The binder covered a surface made of helices, β-strands and short loops on a SnoaL-like domain-containing protein from Actinomycetes. Where one helix met the strands lay a largely hydrophobic patch, with a glutamate and an asparagine nearby and a proline-bearing loop farther along.

Target sequence: MTIKQLTLHAFQEFANGNLEPLRPLLHENFVEHNPNNPSGRDAFIESIAQAPVAAAELTLHRVIADDTHVVVHYLMTTPGTTQSVVDIWRFENHQIVEHWDVVQQL

The binder was a 119-residue nanobody (VHH), which began with this sequence: QVQLQESGGGLVQSGGSLRLSCAASRNISSLGFVGWYRQAPGNQRELVASIVNNGRTAYVDSVKGRFTISRDIAENTVYLQMNSLNPEDTAVYYCKGRRAFAEPGDDYWGKGTQVTVSS

In silico complex, binder last:
Amino acid sequence: MTIKQLTLHAFQEFANGNLEPLRPLLHENFVEHNPNNPSGRDAFIESIAQAPVAAAELTLHRVIADDTHVVVHYLMTTPGTTQSVVDIWRFENHQIVEHWDVVQQL
Amino acid sequence: QVQLQESGGGLVQSGGSLRLSCAASRNISSLGFVGWYRQAPGNQRELVASIVNNGRTAYVDSVKGRFTISRDIAENTVYLQMNSLNPEDTAVYYCKGRRAFAEPGDDYWGKGTQVTVSS
């Protein structure tokens, strides 16, 4: 599977409430650049499992990828809030090693 | 294709309760997200309660503690229990479903059920 396909599968399963495809996709020493999220695979998984995104309606707008990065643009809707989110995932050896995001409040 | 049909709306006095049902024509679990929206005249449709396939729920602050969303997979139905209703809850209530991480426009909407709360 391409890194684009791996990322889409993980998002689809996450939106169904299943984080297990994401766990092996993250490198153990994964680095998070959003200061509100922890680095490290296990800490990141535990954090997002309890975050609003885990109960949100996720609407895919586009996915853009090159050989090393996957960019996912989607809407995150929770009661009272809609955000346009861009997640940027960098891969090495078919694992995610870094993440950035950009969020626009709508 | 999944069809959604709401029922259980009506007229109720302030402080009363109603239970809305959103029946799906087939496997409700194929929808990764189900939400209840409401729209009062002149307002935009707002998401008030939601449930995802792992059972996690979310509520807008104005209904938190008064409304409870739940799902019955065997009956292909999502419920909204509405307690302590007040006139500000008056609206048409719509059920919406989506497959997990679907693109825009791939929504399933019910036709709505009117809830009217008298003072």

Residues are numbered sequentially along each chain, without an antibody numbering scheme. All structures were computer models, and all effects on binding were predicted from them rather than measured.

In the starting design, CDR3 ran along a target strand. Its F101 sat among the target's F11, Q12, L58, L60, V72 and Y74, and its A102 shared a backbone hydrogen bond with target L60. Binder K96 and R98 both formed salt bridges with target E57, which F33 of CDR1 also touched. CDR2 reached the target's N16, G17, A49, A54, A55 and P79. Each variant was made from, and compared with, the best design so far, called the template.

As for Y59N, the binder ended up with about the same predicted binding as before. This CDR2 position only grazed target P79, whether it held tyrosine or asparagine, so the ring probably contributed little. Elsewhere, binder N54 gained a hydrogen bond to the backbone of target A54, binder R56 reached target A55, and binder F33 left target A56. The template stayed as it was.

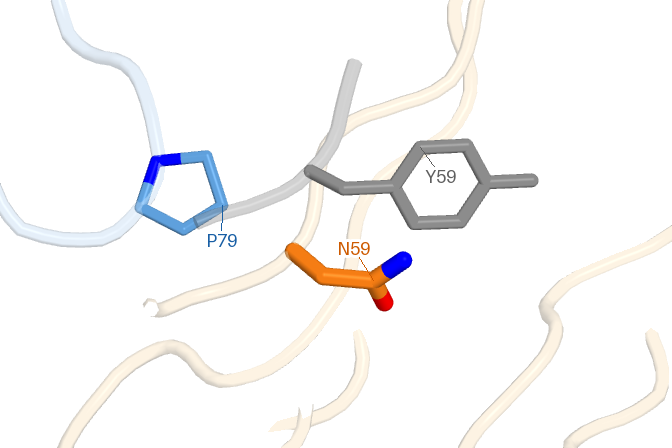
Y59N is shown near target P79, with the old side chain in gray, the new one in orange and the target in blue. Only one of the repeated predictions is pictured each time, with dashes for its possible hydrogen bonds; the text goes by what most predictions agree on, which may be fewer bonds.

For the binder in complex with the target, F101L was predicted to be an affinity-reducing change. The phenylalanine in CDR3 had lain against both the helix and the strands of the hydrophobic patch. With leucine, the binder could not be placed reliably, so there were no new contacts to interpret. Leucine is hydrophobic too, but smaller and branched, and it may have filled the space less well than a flat ring. It was not kept.

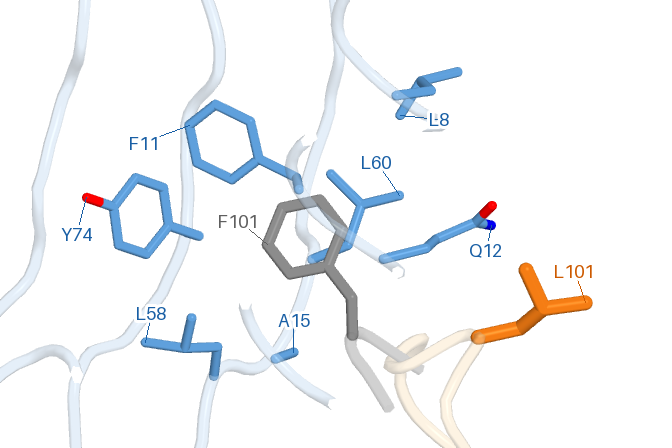
F101L, laid onto the template's pose, is shown among target L8, F11, Q12, L58, L60 and Y74.

When introduced into this binder, F101M greatly impaired predicted binding. Again, the ring's extensive packing gave way to an uncertain binding geometry. Methionine is flexible and can adapt to a cavity, but holding it still costs entropy. Together with the leucine result, this suggested that the patch favored the size and rigidity of an aromatic ring over hydrophobicity alone. The template retained F101.

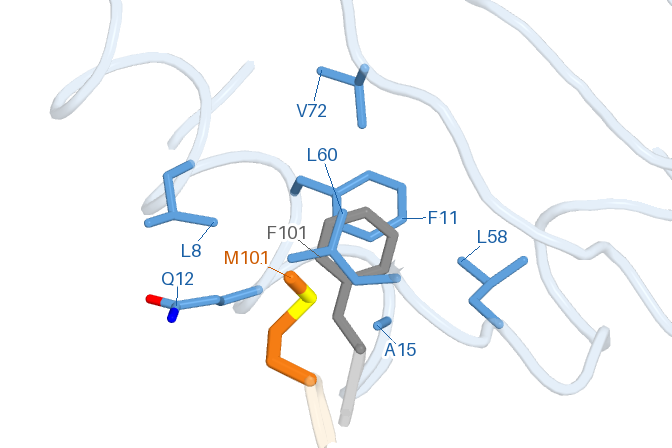
F101M is shown among target L8, F11, Q12, L58, L60 and V72.

The F33W variant of the binder gained predicted affinity. In CDR1, phenylalanine had rested on target A56 and E57, whereas tryptophan rested on E57 alone. The larger indole may have covered the glutamate's side chain more fully, although the contacts themselves did not explain the gain. This variant became the template.

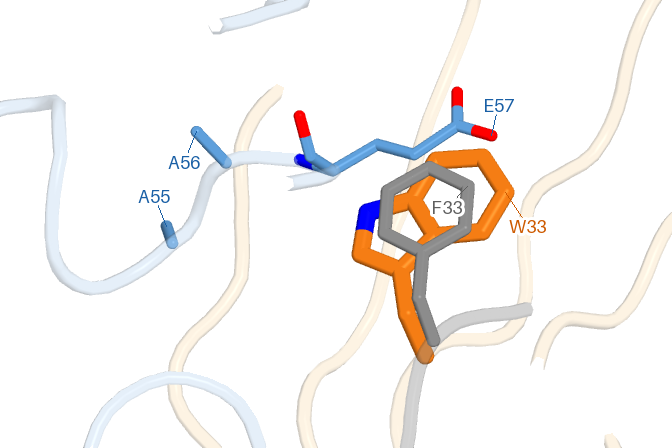
F33W is shown beside target A55, A56 and E57.

With S50T, the binder ended up binding about as well as before in the model. The CDR2 serine had been at the very limit of contact with target A55 and P79. Threonine made a hydrogen bond to the backbone of A55 and leaned on P79. A new hydrogen bond need not pay off, because both partners must give up water to form it, and that may have been the case here. S50 remained.

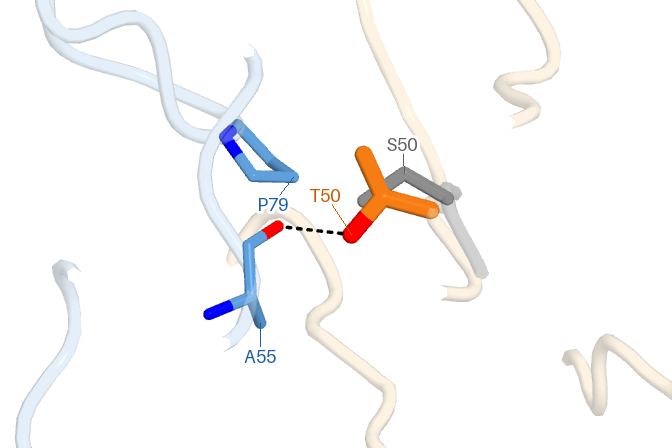
S50T is shown with target A55 and P79.

In the modelled complex, G32A was an affinity-enhancing change. Glycine at this CDR1 position had only skimmed target A15 and N16, while alanine set its methyl group against N16. Binder A100 meanwhile exchanged its contact with target N16 for one with Q12. The methyl plausibly filled a small gap, and it may also have steadied the loop, since alanine allows fewer backbone conformations than glycine. G32A joined F33W in the template.

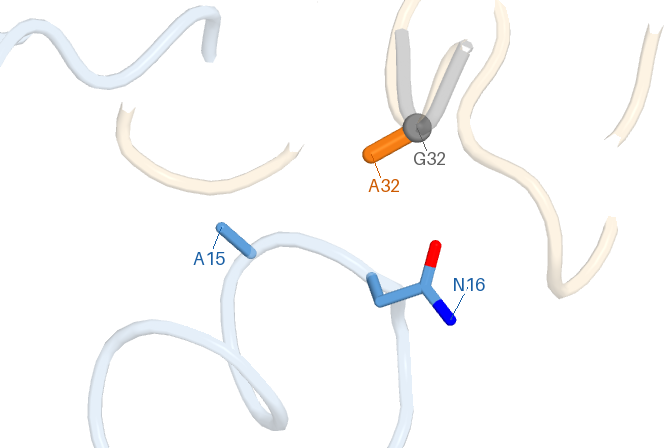
G32A is shown next to target A15 and N16.

When introduced into this template, K96Q severely impaired computed binding. The lysine at the base of CDR3 had formed a salt bridge with target E57, and with glutamine no dependable arrangement of the complex emerged. Glutamine can donate hydrogen bonds but is shorter and uncharged, so losing the ion pair was the likely cause. The replacement was discarded.

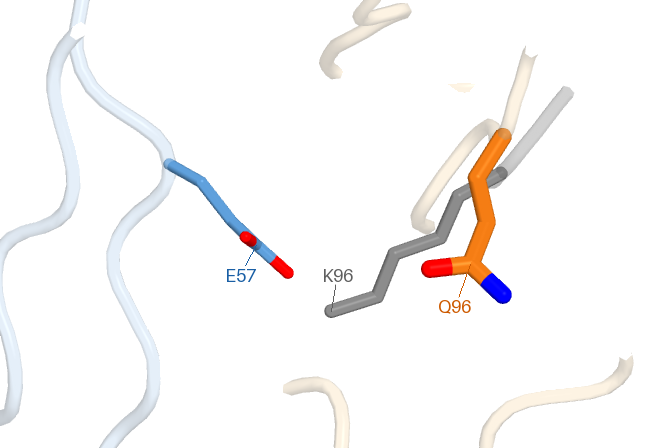
K96Q is shown with target E57.

The N53Q variant lost a great deal of predicted affinity. In CDR2, asparagine had both hydrogen-bonded to target N16 and nestled against it, but glutamine hardly reached it. Binder N54 also lost its hydrogen bond to the backbone of target G17, and binder R56 came away from target A54. One extra methylene apparently put the same amide out of position and disturbed the neighboring loop. N53 stayed.

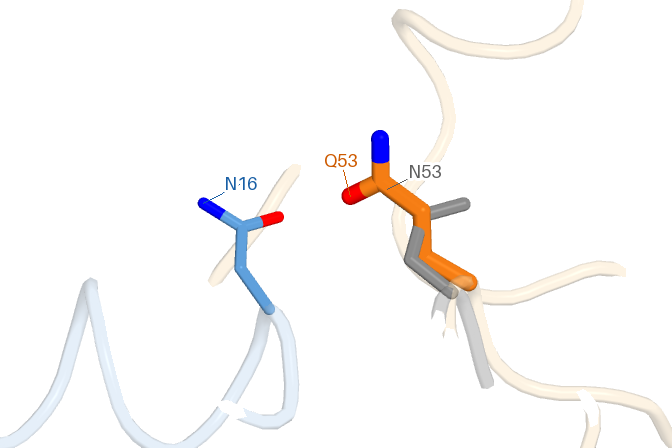
N53Q is shown with target N16.

As for S29T, predicted binding ended up essentially unchanged. Serine and threonine at this CDR1 position each made only glancing contact with target N16, so the added methyl probably had little to engage. The template was left alone.

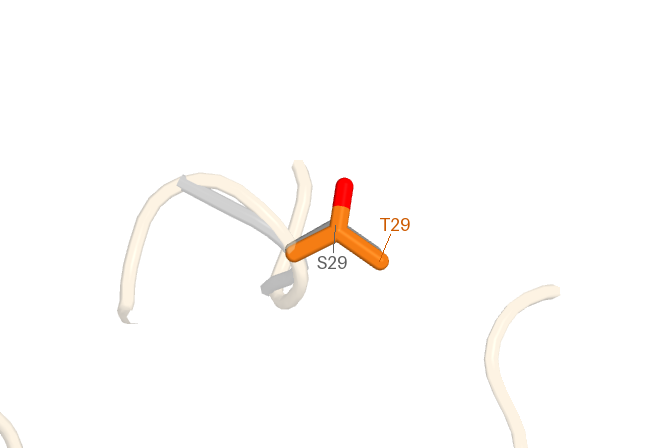
S29T is shown with no target residue close enough to be drawn.

For the binder in complex with the target, R98S was predicted to enhance affinity. The CDR3 arginine had lain across target E57 and T59, forming a salt bridge with the first and a hydrogen bond with the second. Serine gave up T59 and the salt bridge, but still touched E57 and now hydrogen-bonded to it. The contacts alone did not account for the gain. Perhaps, with binder K96 already supplying a countercharge, a short hydroxyl served the glutamate with less crowding and less entropic cost. R98S was carried forward alongside G32A and F33W.

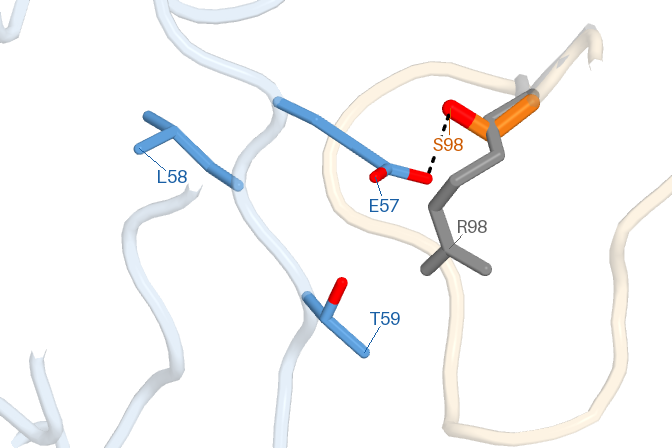
R98S is shown beside target E57, L58 and T59.

When introduced into the new template, T57F sharply impaired predicted binding. The CDR2 threonine had merely brushed target A55, and phenylalanine found no lasting partner on the target. Packing was also lost between binder N53 and target N16, and between binder R56 and target A55. The bulky ring may have shifted the loop or the way the binder sat, so that the cost fell on its neighbors. T57 was retained.

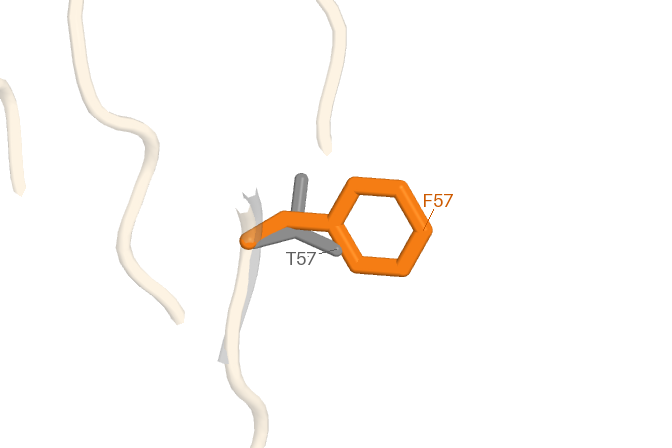
T57F is shown with the old binder laid onto the new pose and no target residue near enough to be drawn.

The R56L variant roughly kept its predicted affinity. Arginine in CDR2 had hydrogen-bonded to the backbone of target A49 and lain against target A54 and A55. Leucine preserved only the contact with A54. The charge and the hydrogen bond therefore seemed dispensable, perhaps because a nonpolar side chain also suited this alanine-rich stretch. With no clear gain, the template kept R56.

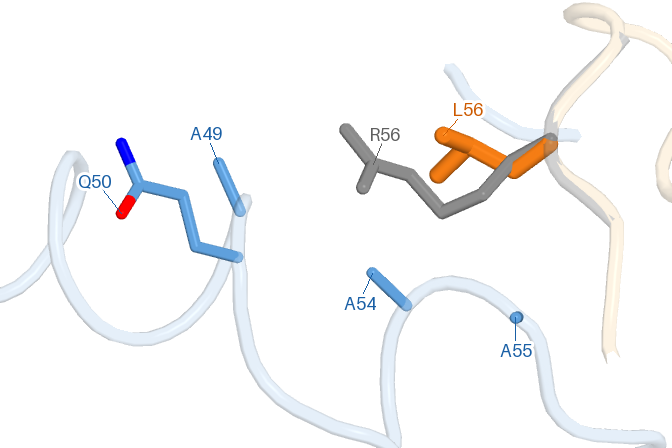
R56L is shown against target A49, Q50, A54 and A55.

With A100L, the binder ended up binding far worse in the model. The CDR3 alanine had fitted against target Q12 and A15, whereas leucine met Q12 and N16. Next door, binder F101 lost its packing against target F11 and L58, and farther away, framework V60 parted from target P79. The larger side chain probably propped the loop away from the helix and partly unseated the phenylalanine. It was not adopted.

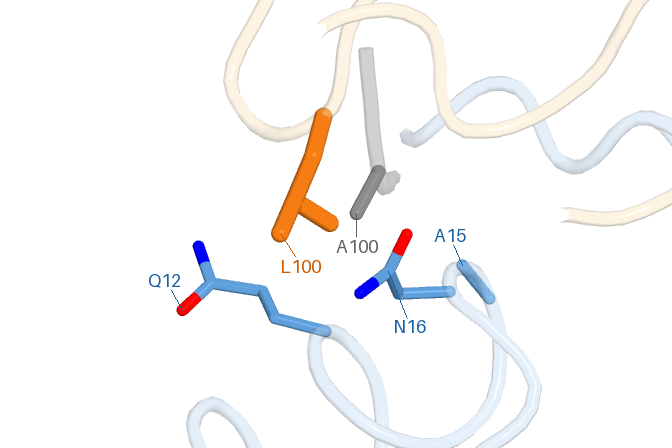
A100L is shown with target Q12, A15 and N16.

In the modelled complex, Y59T was an affinity-neutral change. Threonine, like the tyrosine it replaced and the asparagine tried earlier, stayed on the fringe of target P79. That such different side chains performed alike suggested that this CDR2 position bore little of the interface. The template did not change.

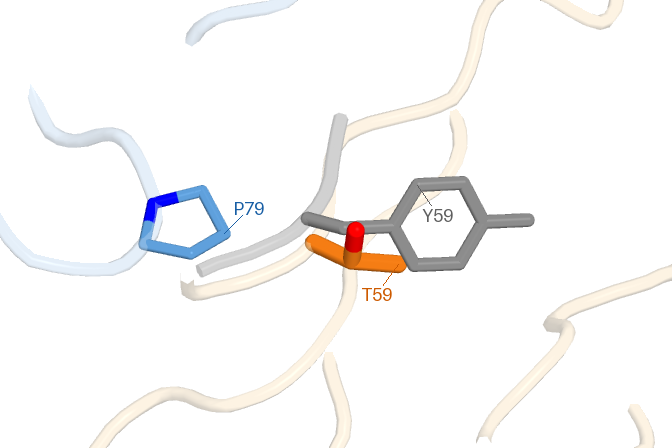
Y59T is shown near target P79.

When introduced into this binder, R56P impaired predicted binding. Proline still touched target A54 and A55 but lacked arginine's hydrogen bond to target A49. Nearby in CDR2, N54 lost both its hydrogen bond and its packing with target G17, and N53 traded packing on target N16 for a hydrogen bond to that residue's backbone. Binder W33 gained contact with target A56. Since leucine had given up the A49 bond without penalty, the likelier cause was proline's constrained backbone reshaping the loop. R56 remained.

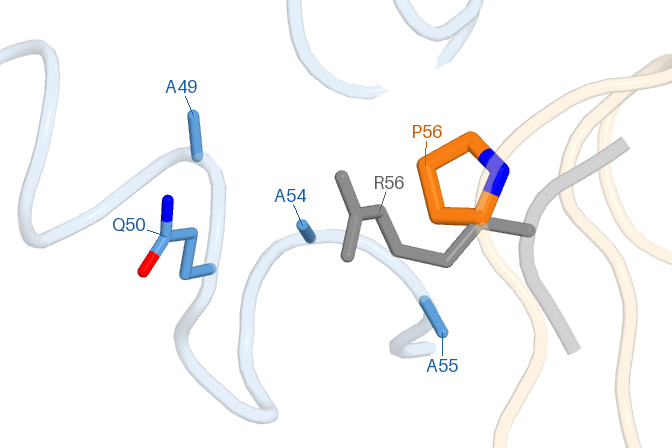
R56P is shown against target A49, Q50, A54 and A55.

The K96Y variant lost much of its predicted affinity. Tyrosine could not reproduce the CDR3 lysine's salt bridge with target E57, and the model yielded no trustworthy placement of the binder. A neutral amide and a neutral aromatic side chain had now both fared badly here, which pointed to the positive charge, and perhaps lysine's slender reach, as the important features. The template kept K96.

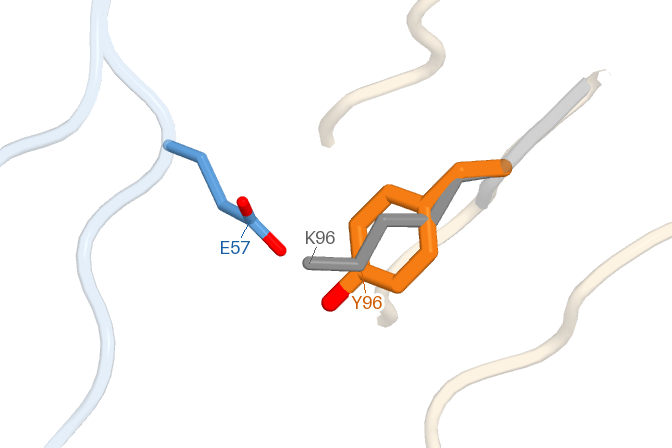
K96Y, laid onto the template's pose, is shown with target E57.

The best design overall was G32A+F33W+R98S. It was predicted to bind far better than the starting design, and its interface was modelled with confidence.

Final sequence: QVQLQESGGGLVQSGGSLRLSCAASRNISSLAWVGWYRQAPGNQRELVASIVNNGRTAYVDSVKGRFTISRDIAENTVYLQMNSLNPEDTAVYYCKGSRAFAEPGDDYWGKGTQVTVSS

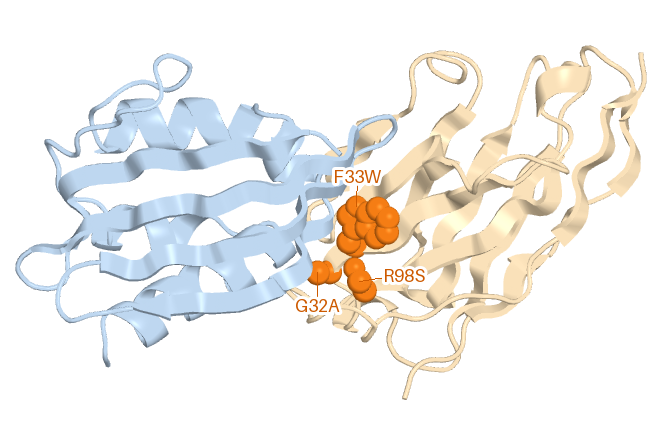
The final complex is shown with the target in pale blue, the binder in pale orange and the side chains from G32A+F33W+R98S as orange spheres.

Against this target, the predictions favored a binder anchored by an aromatic ring and a charge in CDR3. Binder F101 occupied the patch formed by target L8, F11, Q12, L58, L60, V72 and Y74, where neither leucine nor methionine could stand in for it. Beside it, position 100 did better as a small alanine, and A102 maintained the backbone link to target L60. Around target E57, the preferred binder residues were a positive K96, a broad aromatic W33 and a short hydrogen-bonding S98. At target N16, the predictions favored a close fit, with a methyl from binder A32 and an amide of asparagine's length from N53.

Binder positions 29, 50 and 59 tolerated the replacements tried without a clear benefit, as did position 56 with leucine. The changes to avoid, as far as predicted binding went, were removing the ring at 101 or the charge at 96, lengthening the side chain at 53, adding bulk at 57 or 100, and placing proline at 56.